# Editing a nanobody against a Fusarium oxidoreductase

The target is an oxidoreductase from Fusarium, possibly just one domain of it, and the binder is a 115-residue nanobody. Every structure and effect here comes from computational modelling, and none has been confirmed by experiment.

Target sequence: MSIFNGVALITGAASGIGRETAISFAREGCLRLILVDRDADKLKDTEKTINEMSKNREIQVIAIPTDISKEKDIENLYSTAVEKFGRIDYVVNGAG

Starting design: QVQLQESGGGLVQPGGSLRLSCAASGSVSLIFFVGWYRQPPGKQREWVATILPVDLAFYADSVKGRFAISRDNAKNTVYLQMNDLKPEDTAVYYCNAKLRGSSSWGQGTQVTVSS

Predicted complex (target, then binder):
């Protein structure tokens, strides 16, 4: 199964390796991305960057600010992701 | 409905290890995700770890790096591997399966860490 045909969830997506991974997924043609980080402002920056670089493609990216040390945030993350895309196919841990 | 049964608790020395099991039965295809919780003596139940259907796992800060949650779908069982156990890990450990619109709790298994 090609990563380009599924929904990718990327943690640590606000900065560093996670942000660059999210951008690379979008550049390589992944059309459905879930960006996860606790830093909501930086996460929105990553989302904005991906939308701007991909405006000629039908990309769907959502940013879900999440504190992974809090159970309710994890529940919200999964519920939101399933509501938006119906599935999660690939998980990339970019925190670290 | 989903029924959960924890097992694997016991008495261990500090620095020791235990593996807890949470066996699910019934309508297991309805499970949204599974979590482990614990209730230390005289304290409120607290979250320990969660595993999503895509094997993405999350941990409370107090156990991160020492505990590992995993799943065996063929056995409908979720595990909690507990390493480097400390006296403050002493608690009744519960698993909880979240379903859409409800949840199911196990009966709990006692873990005691004492020298």
């Amino acid at each position: 199964m090609s990563i380009f045909n599924g929904v990718a969830l990327i943690t640590g997506a606000a900065s560093g390796i996670g942000r660059e991974t999210a951008i690379s997924f979008a550049r390589e043609g992944c059309l459905r991305l879930i960006l996860v980080d606790r830093d909501a402002d930086k996460l929105k920056d990553t989302e904005k960057t991906i939308n701007e670089m991909s405006k000629n493609r039908e990309i769907q990216v959502i940013a879900i600010p999440t504190d992974i040390s809090k159970e309710k945030d994890i529940e919200n993350l999964y519920s939101t992701a399933v509501e938006k895309f119906g599935r999660i196919d690939y998980v990339v841990n970019g925190a670290g | 409905q989903v029924q959960l049964q924890e097992s694997g608790g016991g008495l261990v020395q500090p620095g020791g290890s235990l593996r807890l099991s949470c066996a699910a039965s019934g309508s297991v295809s309805l499970i949204f995700f599974v979590g482990w919780y614990r209730q230390p003596p005289g304290k409120q139940r607290e979250w320990v770890a969660t595993i999503l259907p895509v094997d993405l796992a999350f941990y409370a800060d107090s156990v991160k790096g020492r505990f590992a949650i995993s799943r065996d779908n063929a056995k409908n069982t979720v595990y909690l591997q507990m390493n480097d156990l400390k006296p403050e890990d002493t608690a009744v450990y519960y698993c909880n399966a979240k379903l859409r619109g409800s949840s199911s709790w196990g009966q709990g298994t006692q873990v005691t860490v004492s020298s």

Numbering runs sequentially along each chain, without an antibody numbering scheme.

The starting design lies along a target helix and the surface beside it. In CDR1, Phe32 rests on target Tyr78 and Ser79, and Phe33 on target Glu75. Framework Tyr37 hydrogen-bonds to target Glu71, while Trp47 covers target Ser69, Glu71 and Ile74. CDR2 offers a hydrophobic face: Leu52 and Pro53 meet target Tyr78, Val54 meets target Ile88 and Val91, Leu56 also reaches that valine, and Phe58 lies against target Ile68 and Ile74.

Each variant edits the binder and is compared with the working design, the best so far.

## 1. Pro53→Phe + Arg100→Lys

This variant is predicted to leave binding about unchanged and is not kept. Phe53 extends beyond proline's contact with target Tyr78 to Leu9 and Ile88, while Lys100 in CDR3, like arginine, only grazes the target. Binder Phe32, Phe33 and Val54 each lose a contact, which may offset the new packing.

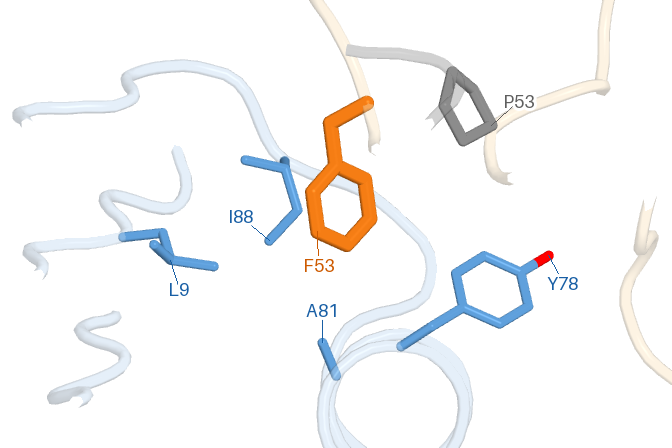
Pro53→Phe near target Leu9, Tyr78 and Ile88, with the old side chain gray, the new one orange and target residues blue. In every panel, a dashed line is a polar contact in that particular model; the discussion ignores those that don't recur across predictions.

## 2. Phe33→Glu + Arg100→Phe

The pair is expected to hurt greatly, and the starting design stays. No reliable pose emerges. Glu33 puts a negative charge where phenylalanine lay against target Glu75, so repulsion is plausible, but the bulky Phe100 could also contribute.

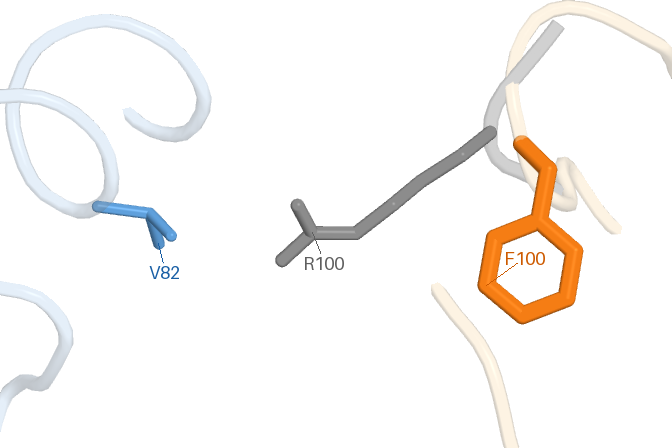
Arg100→Phe near target Val82, with the variant laid onto the earlier pose.

## 3. Tyr59→Lys + Arg100→Leu

The calculation disfavors this variant, and it is dropped. Tyr59 in CDR2 only brushes target Ile68 and Ser69, as Arg100 does target Val82. Such light contacts do not explain why the placement becomes uncertain.

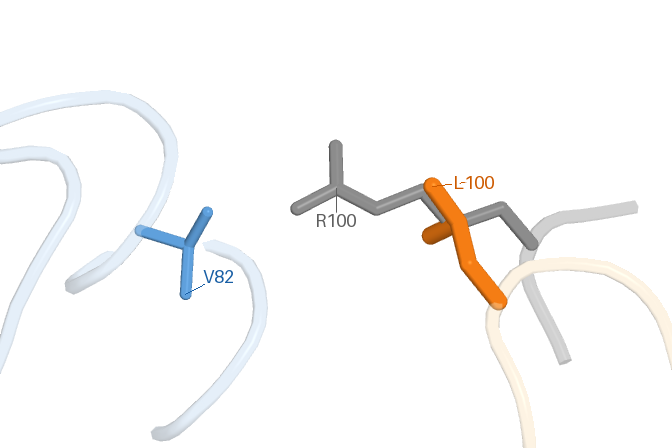
Arg100→Leu near target Val82.

## 4. Pro53→Leu + Phe58→Leu

This is expected to be a much weaker binder and is set aside. The model cannot settle on a pose. Leucine may cover target Ile68 and Ile74 less well than the Phe58 ring, though the proline against target Tyr78 is lost too.

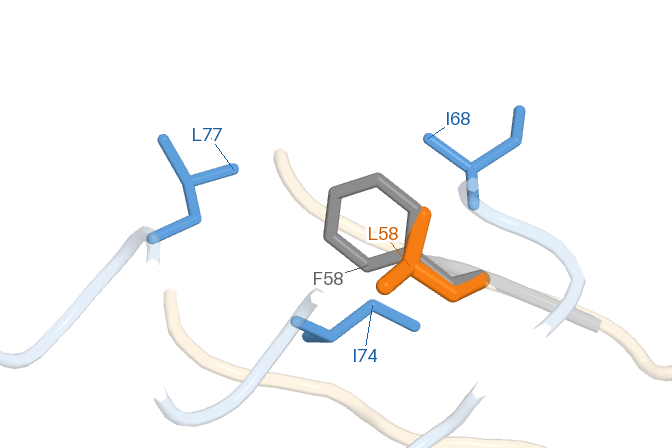
Phe58→Leu near target Ile68, Ile74 and Leu77, with the variant laid onto the earlier pose.

## 5. Phe33→Ala + Pro53→Leu

These edits are computed to be roughly neutral, so the working design stands. Ala33 gives up the contact with target Glu75 and Leu53 leaves target Tyr78, while binder Thr50 and Lys98 gain contacts with target Ile74 and Tyr78, respectively. Tolerance of Leu53 here casts suspicion on Leu58 in variant 4.

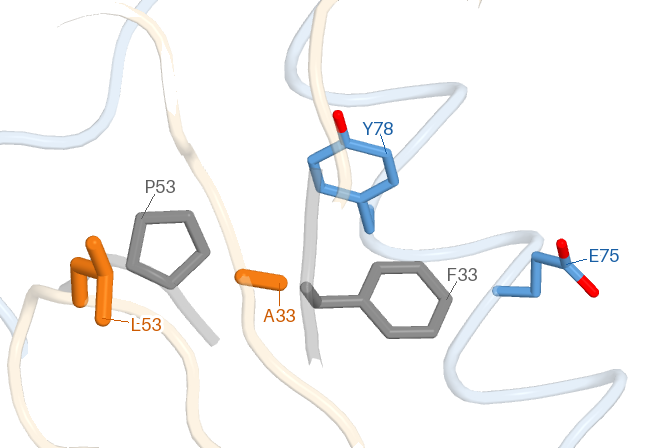
Phe33→Ala + Pro53→Leu near target Glu75 and Tyr78.

## 6. Val28→Thr + Phe32→Arg

Little change in binding is predicted, and neither edit is retained. Position 28 in CDR1 has no lasting contact either way. Arg32 loses target Ser79 but still lies on Tyr78, suggesting that a long polar side chain can stand in for the ring.

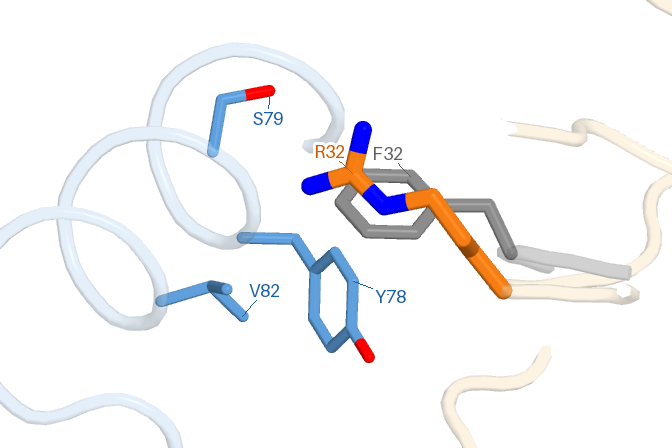
Phe32→Arg near target Tyr78, Ser79 and Val82.

## 7. Leu52→Gln + Tyr59→Asp

The combination is predicted to weaken binding sharply and is discarded. No dependable pose is found. Leu52 sits against target Tyr78 in hydrophobic surroundings, where an amide may be costly to bury, but the new charge at position 59 is another candidate.

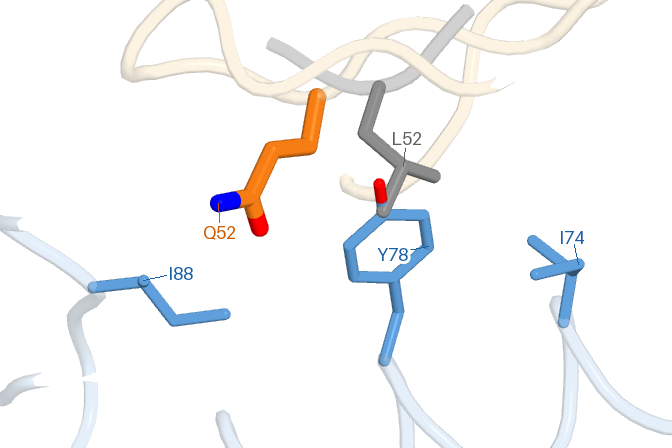
Leu52→Gln near target Ile74, Tyr78 and Ile88.

## 8. Leu52→Asn + Tyr59→Ser

This variant is strongly disfavored by the calculation, leaving the starting design in place. The pose is again uncertain, even with an uncharged residue at 59. That fits a need for nonpolar packing between position 52 and target Tyr78, although both amide variants also remove Tyr59.

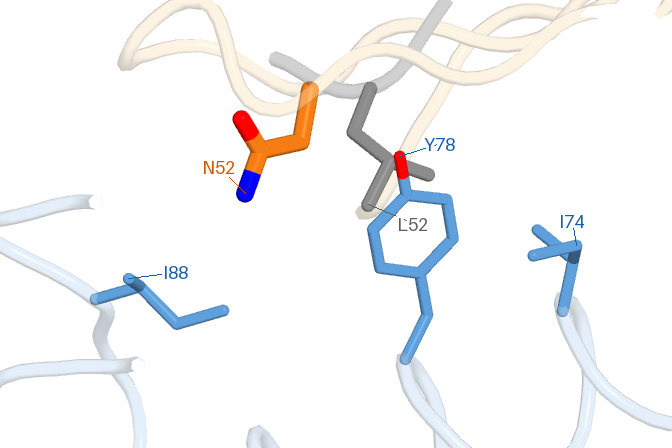
Leu52→Asn near target Ile74, Tyr78 and Ile88.

## 9. Phe32→Val + Lys98→Arg

The edits are expected to hurt and are not adopted. Short, branched valine may fail to reach target Tyr78 as phenylalanine and arginine do. Arg98 keeps the charge of a CDR3 lysine that skims target Glu71 and Glu75. Without a trustworthy pose, the cause stays open.

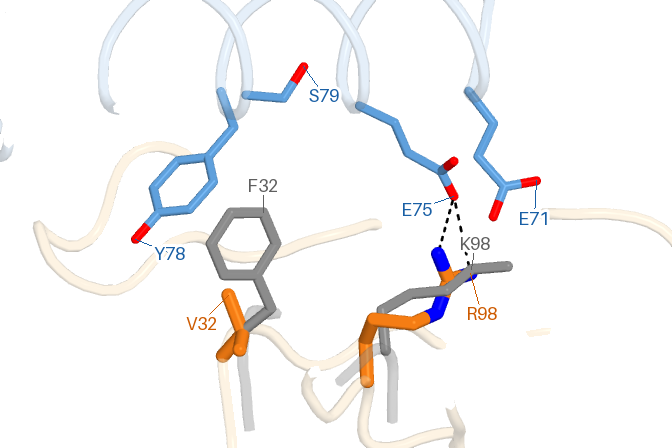
Phe32→Val + Lys98→Arg near target Glu71, Glu75, Tyr78 and Ser79.

## 10. Pro53→Gly + Ala57→Pro

This pair is computed to be favorable and becomes the working design. Neither new residue holds a target contact, so the effect may come through the shape of CDR2, with glycine loosening one point and proline stiffening another. Binder Phe33 and Thr50 gain contact with target Ile74, and Phe32 with target Ile88. Binder Trp47 leaves target Ile74, and the listed partners of Leu52 shift as well.

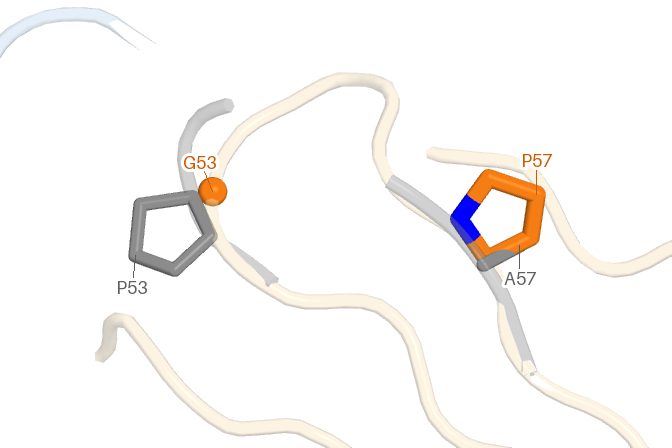
Pro53→Gly + Ala57→Pro, with the old binder laid onto the new pose and no target residue close enough to draw.

## 11. Phe32→Glu + Phe33→Tyr

The variant is expected to be a stronger binder, and both edits are carried forward. Glu32 keeps target Tyr78 and trades packing on Ile88 and Val91 for a hydrogen bond to the Ile88 backbone. Tyr33 preserves the ring's contacts with target Ile74, Glu75 and Tyr78. Binder Leu52 settles against target Tyr78, and Arg100 hydrogen-bonds to the backbone of target Gly86. These polar anchors may account for the gain, which cannot be assigned to either edit alone.

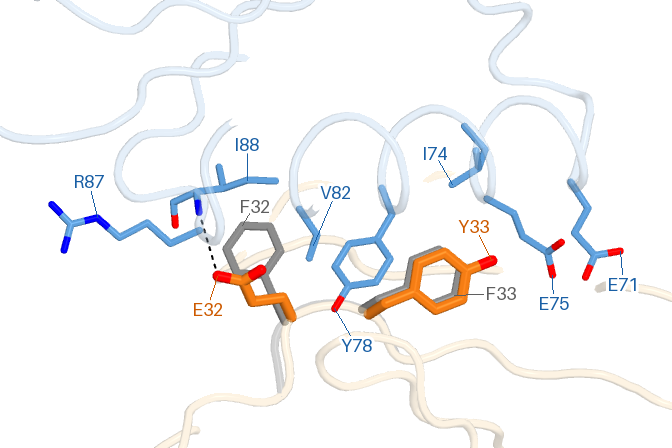
Phe32→Glu + Phe33→Tyr near target Ile74, Glu75, Tyr78 and Ile88.

## 12. Leu52→Asp + Phe58→Trp

These changes are computed to be highly unfavorable and are dropped. The binder has no convincing placement. Asp52 brings a charge to where leucine lay against target Tyr78 and Ile88, and tryptophan may crowd the space Phe58 fills beside target Ile68 and Ile74.

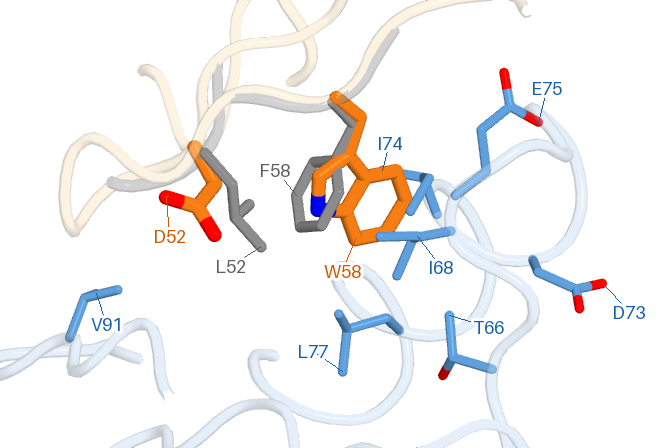
Leu52→Asp + Phe58→Trp near target Ile68, Ile74 and Leu77, with the variant laid onto the earlier pose.

## 13. Leu52→Met + Lys98→Arg

The calculation finds little difference, so variant 11 remains the working design. Met52 keeps target Tyr78 and Ile88 and adds Leu77. Lys98 by now forms a salt bridge with target Glu75, and arginine preserves it. Both swaps conserve the chemistry, which probably explains the tolerance.

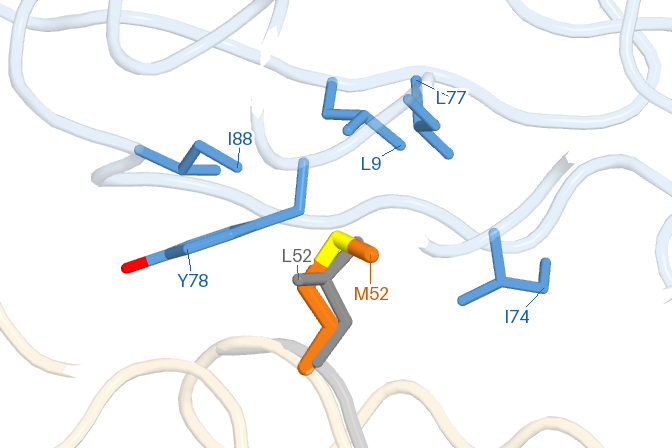
Leu52→Met near target Ile74, Leu77, Tyr78 and Ile88.

## 14. Tyr33→Ala + Arg100→Met

This pair is predicted to weaken binding and is not kept. Ala33 retains target Tyr78 but loses Ile74 and Glu75. Met100 loses arginine's bond to target Gly86, though a backbone hydrogen bond to Tyr78 appears. Alanine at 33 was tolerated in variant 5, so either the ring matters more here or methionine carries the cost.

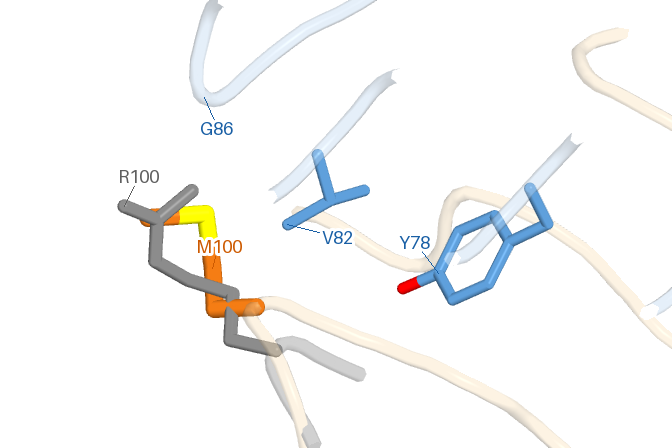
Arg100→Met near target Tyr78, Val82 and Gly86.

## 15. Leu52→Met + Lys98→Val

A much weaker binder is expected, and the working design is unchanged. Val98 loses the salt bridge to target Glu75 and the packing on Tyr78, while Met52 holds only Tyr78. This variant differs from variant 13 solely at position 98, isolating valine as the costly choice, probably because it lacks both reach and charge.

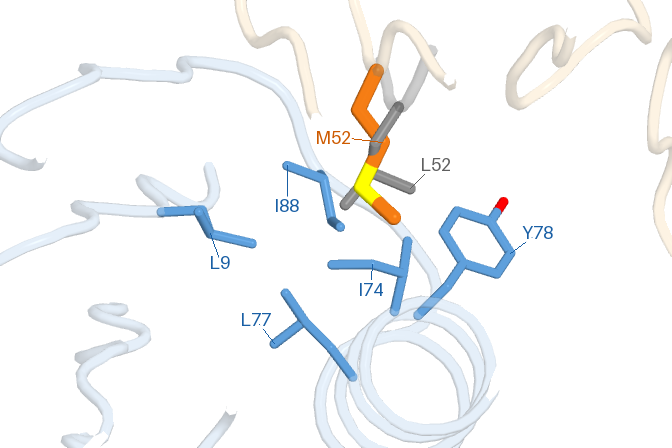
Leu52→Met near target Ile74, Leu77, Tyr78 and Ile88.

## 16. Leu52→His + Arg100→Phe

The edits are expected to hurt badly and are discarded. No pose is well supported. Histidine is another polar replacement for the leucine against target Tyr78 and Ile88, and phenylalanine cannot make arginine's side-chain hydrogen bonds near target Gly86. Either could contribute.

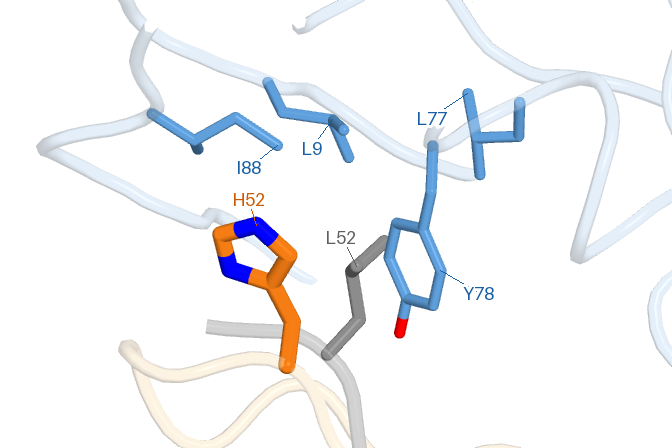
Leu52→His near target Leu9, Leu77, Tyr78 and Ile88.

## 17. Lys98→Phe + Arg100→Ile

The calculation heavily disfavors this variant, so it is set aside. Both CDR3 charges give way to hydrophobic groups, and the pose becomes unreliable. Losing the partner for target Glu75 is a likely cause, as in variant 15, though Ile100 may add to it.

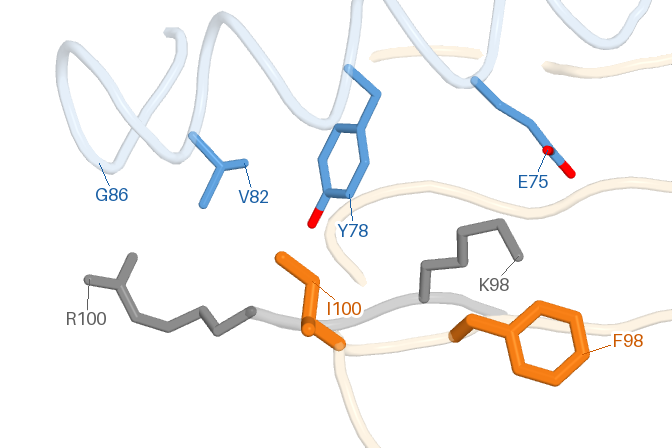
Lys98→Phe + Arg100→Ile near target Glu75, Tyr78, Val82 and Gly86, with the variant laid onto the earlier pose.

## 18. Gly53→Pro + Arg100→Ala

This combination is predicted to strengthen binding and becomes the working design. The restored Pro53 rests on target Tyr78, while Ala100 gives up the Gly86 bond and makes no lasting contact. The pose shifts: binder Trp47 and Leu52 gain target Ile74, Val54 gains target Asp89, and Tyr33 leaves target Ile74 and Glu75. Better seating of CDR2 may explain the gain. Arginine at 100 is evidently dispensable, and the glycine of variant 10 is not needed here.

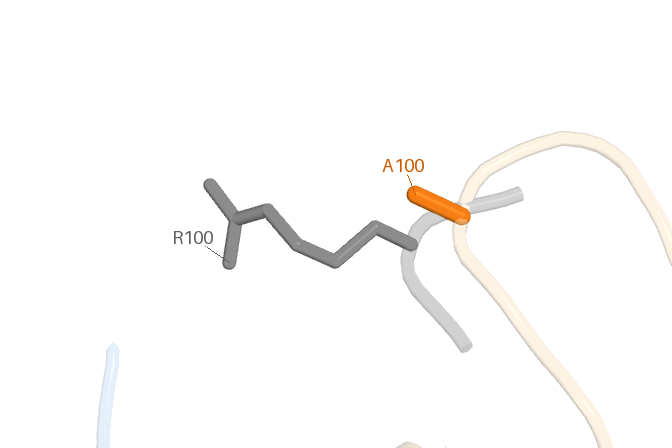
Arg100→Ala, with the old binder laid onto the new pose and no target residue close enough to draw.

## 19. Val28→Thr + Ser102→Gly

The edits are computed to make essentially no difference and are not retained. Neither position 28 in CDR1 nor 102 in CDR3 has a persistent target contact before or after.

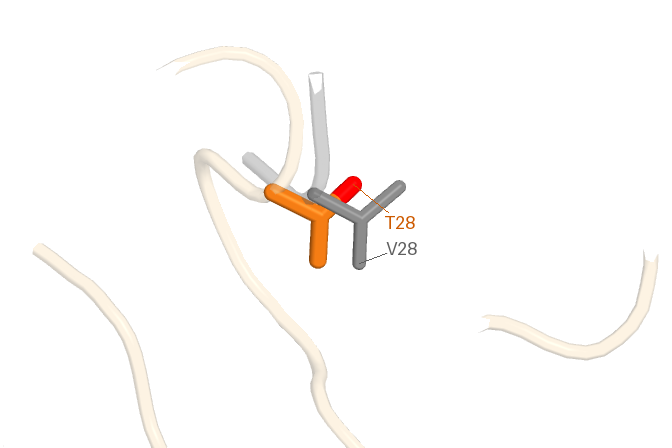
Val28→Thr, with no target residue close enough to draw.

## The resulting design

Variant 18 is the best overall, with a confidently modelled interface and much stronger predicted binding than the start. Its net edits are Phe32→Glu + Phe33→Tyr + Ala57→Pro + Arg100→Ala.

Final design: QVQLQESGGGLVQPGGSLRLSCAASGSVSLIEYVGWYRQPPGKQREWVATILPVDLPFYADSVKGRFAISRDNAKNTVYLQMNDLKPEDTAVYYCNAKLAGSSSWGQGTQVTVSS

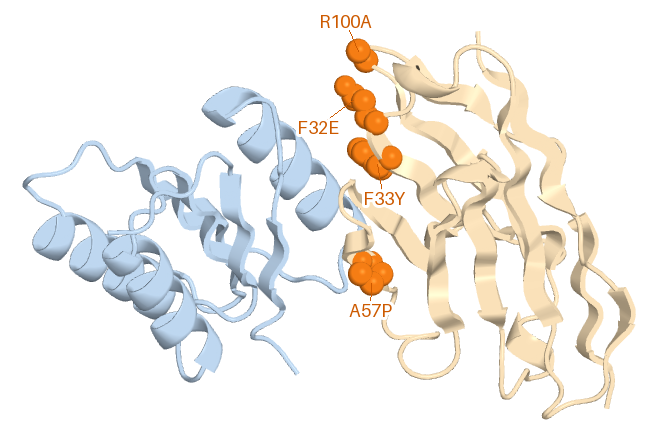
The whole final complex, with the target pale blue, the binder pale orange and side chains that differ from the start as orange spheres.

## What this target wants

The predictions favor a hydrophobic CDR2 face. Binder Leu52 covers target Ile74 and Tyr78, Pro53 meets target Tyr78, Val54 and Leu56 reach target Val91 and its neighbors, and Phe58 covers target Ile68 and Ile74. Leucine or methionine suits position 52, and phenylalanine is the safest choice at 58. Position 53 is more permissive, and Pro57 may help indirectly.

Binder Glu32 and Tyr33 also gather around target Tyr78; the calculations accept long or aromatic side chains at 32, and the best design keeps a ring at 33. Tyr37, bonded to target Glu71, and Trp47, on target Ser69, Lys70, Glu71 and Ile74, supply framework contacts but were never edited. Lysine or arginine is favored at 98, although its salt bridge to target Glu75 is not among the final design's main contacts. Alanine suffices at 100.

The predictions argue against polar residues at 52, hydrophobic residues at 98, large hydrophobic residues at 100, an acid at 33 and replacing Phe58 or Tyr59. Most of these warnings rest on paired edits, with valine at 98 the most clearly isolated.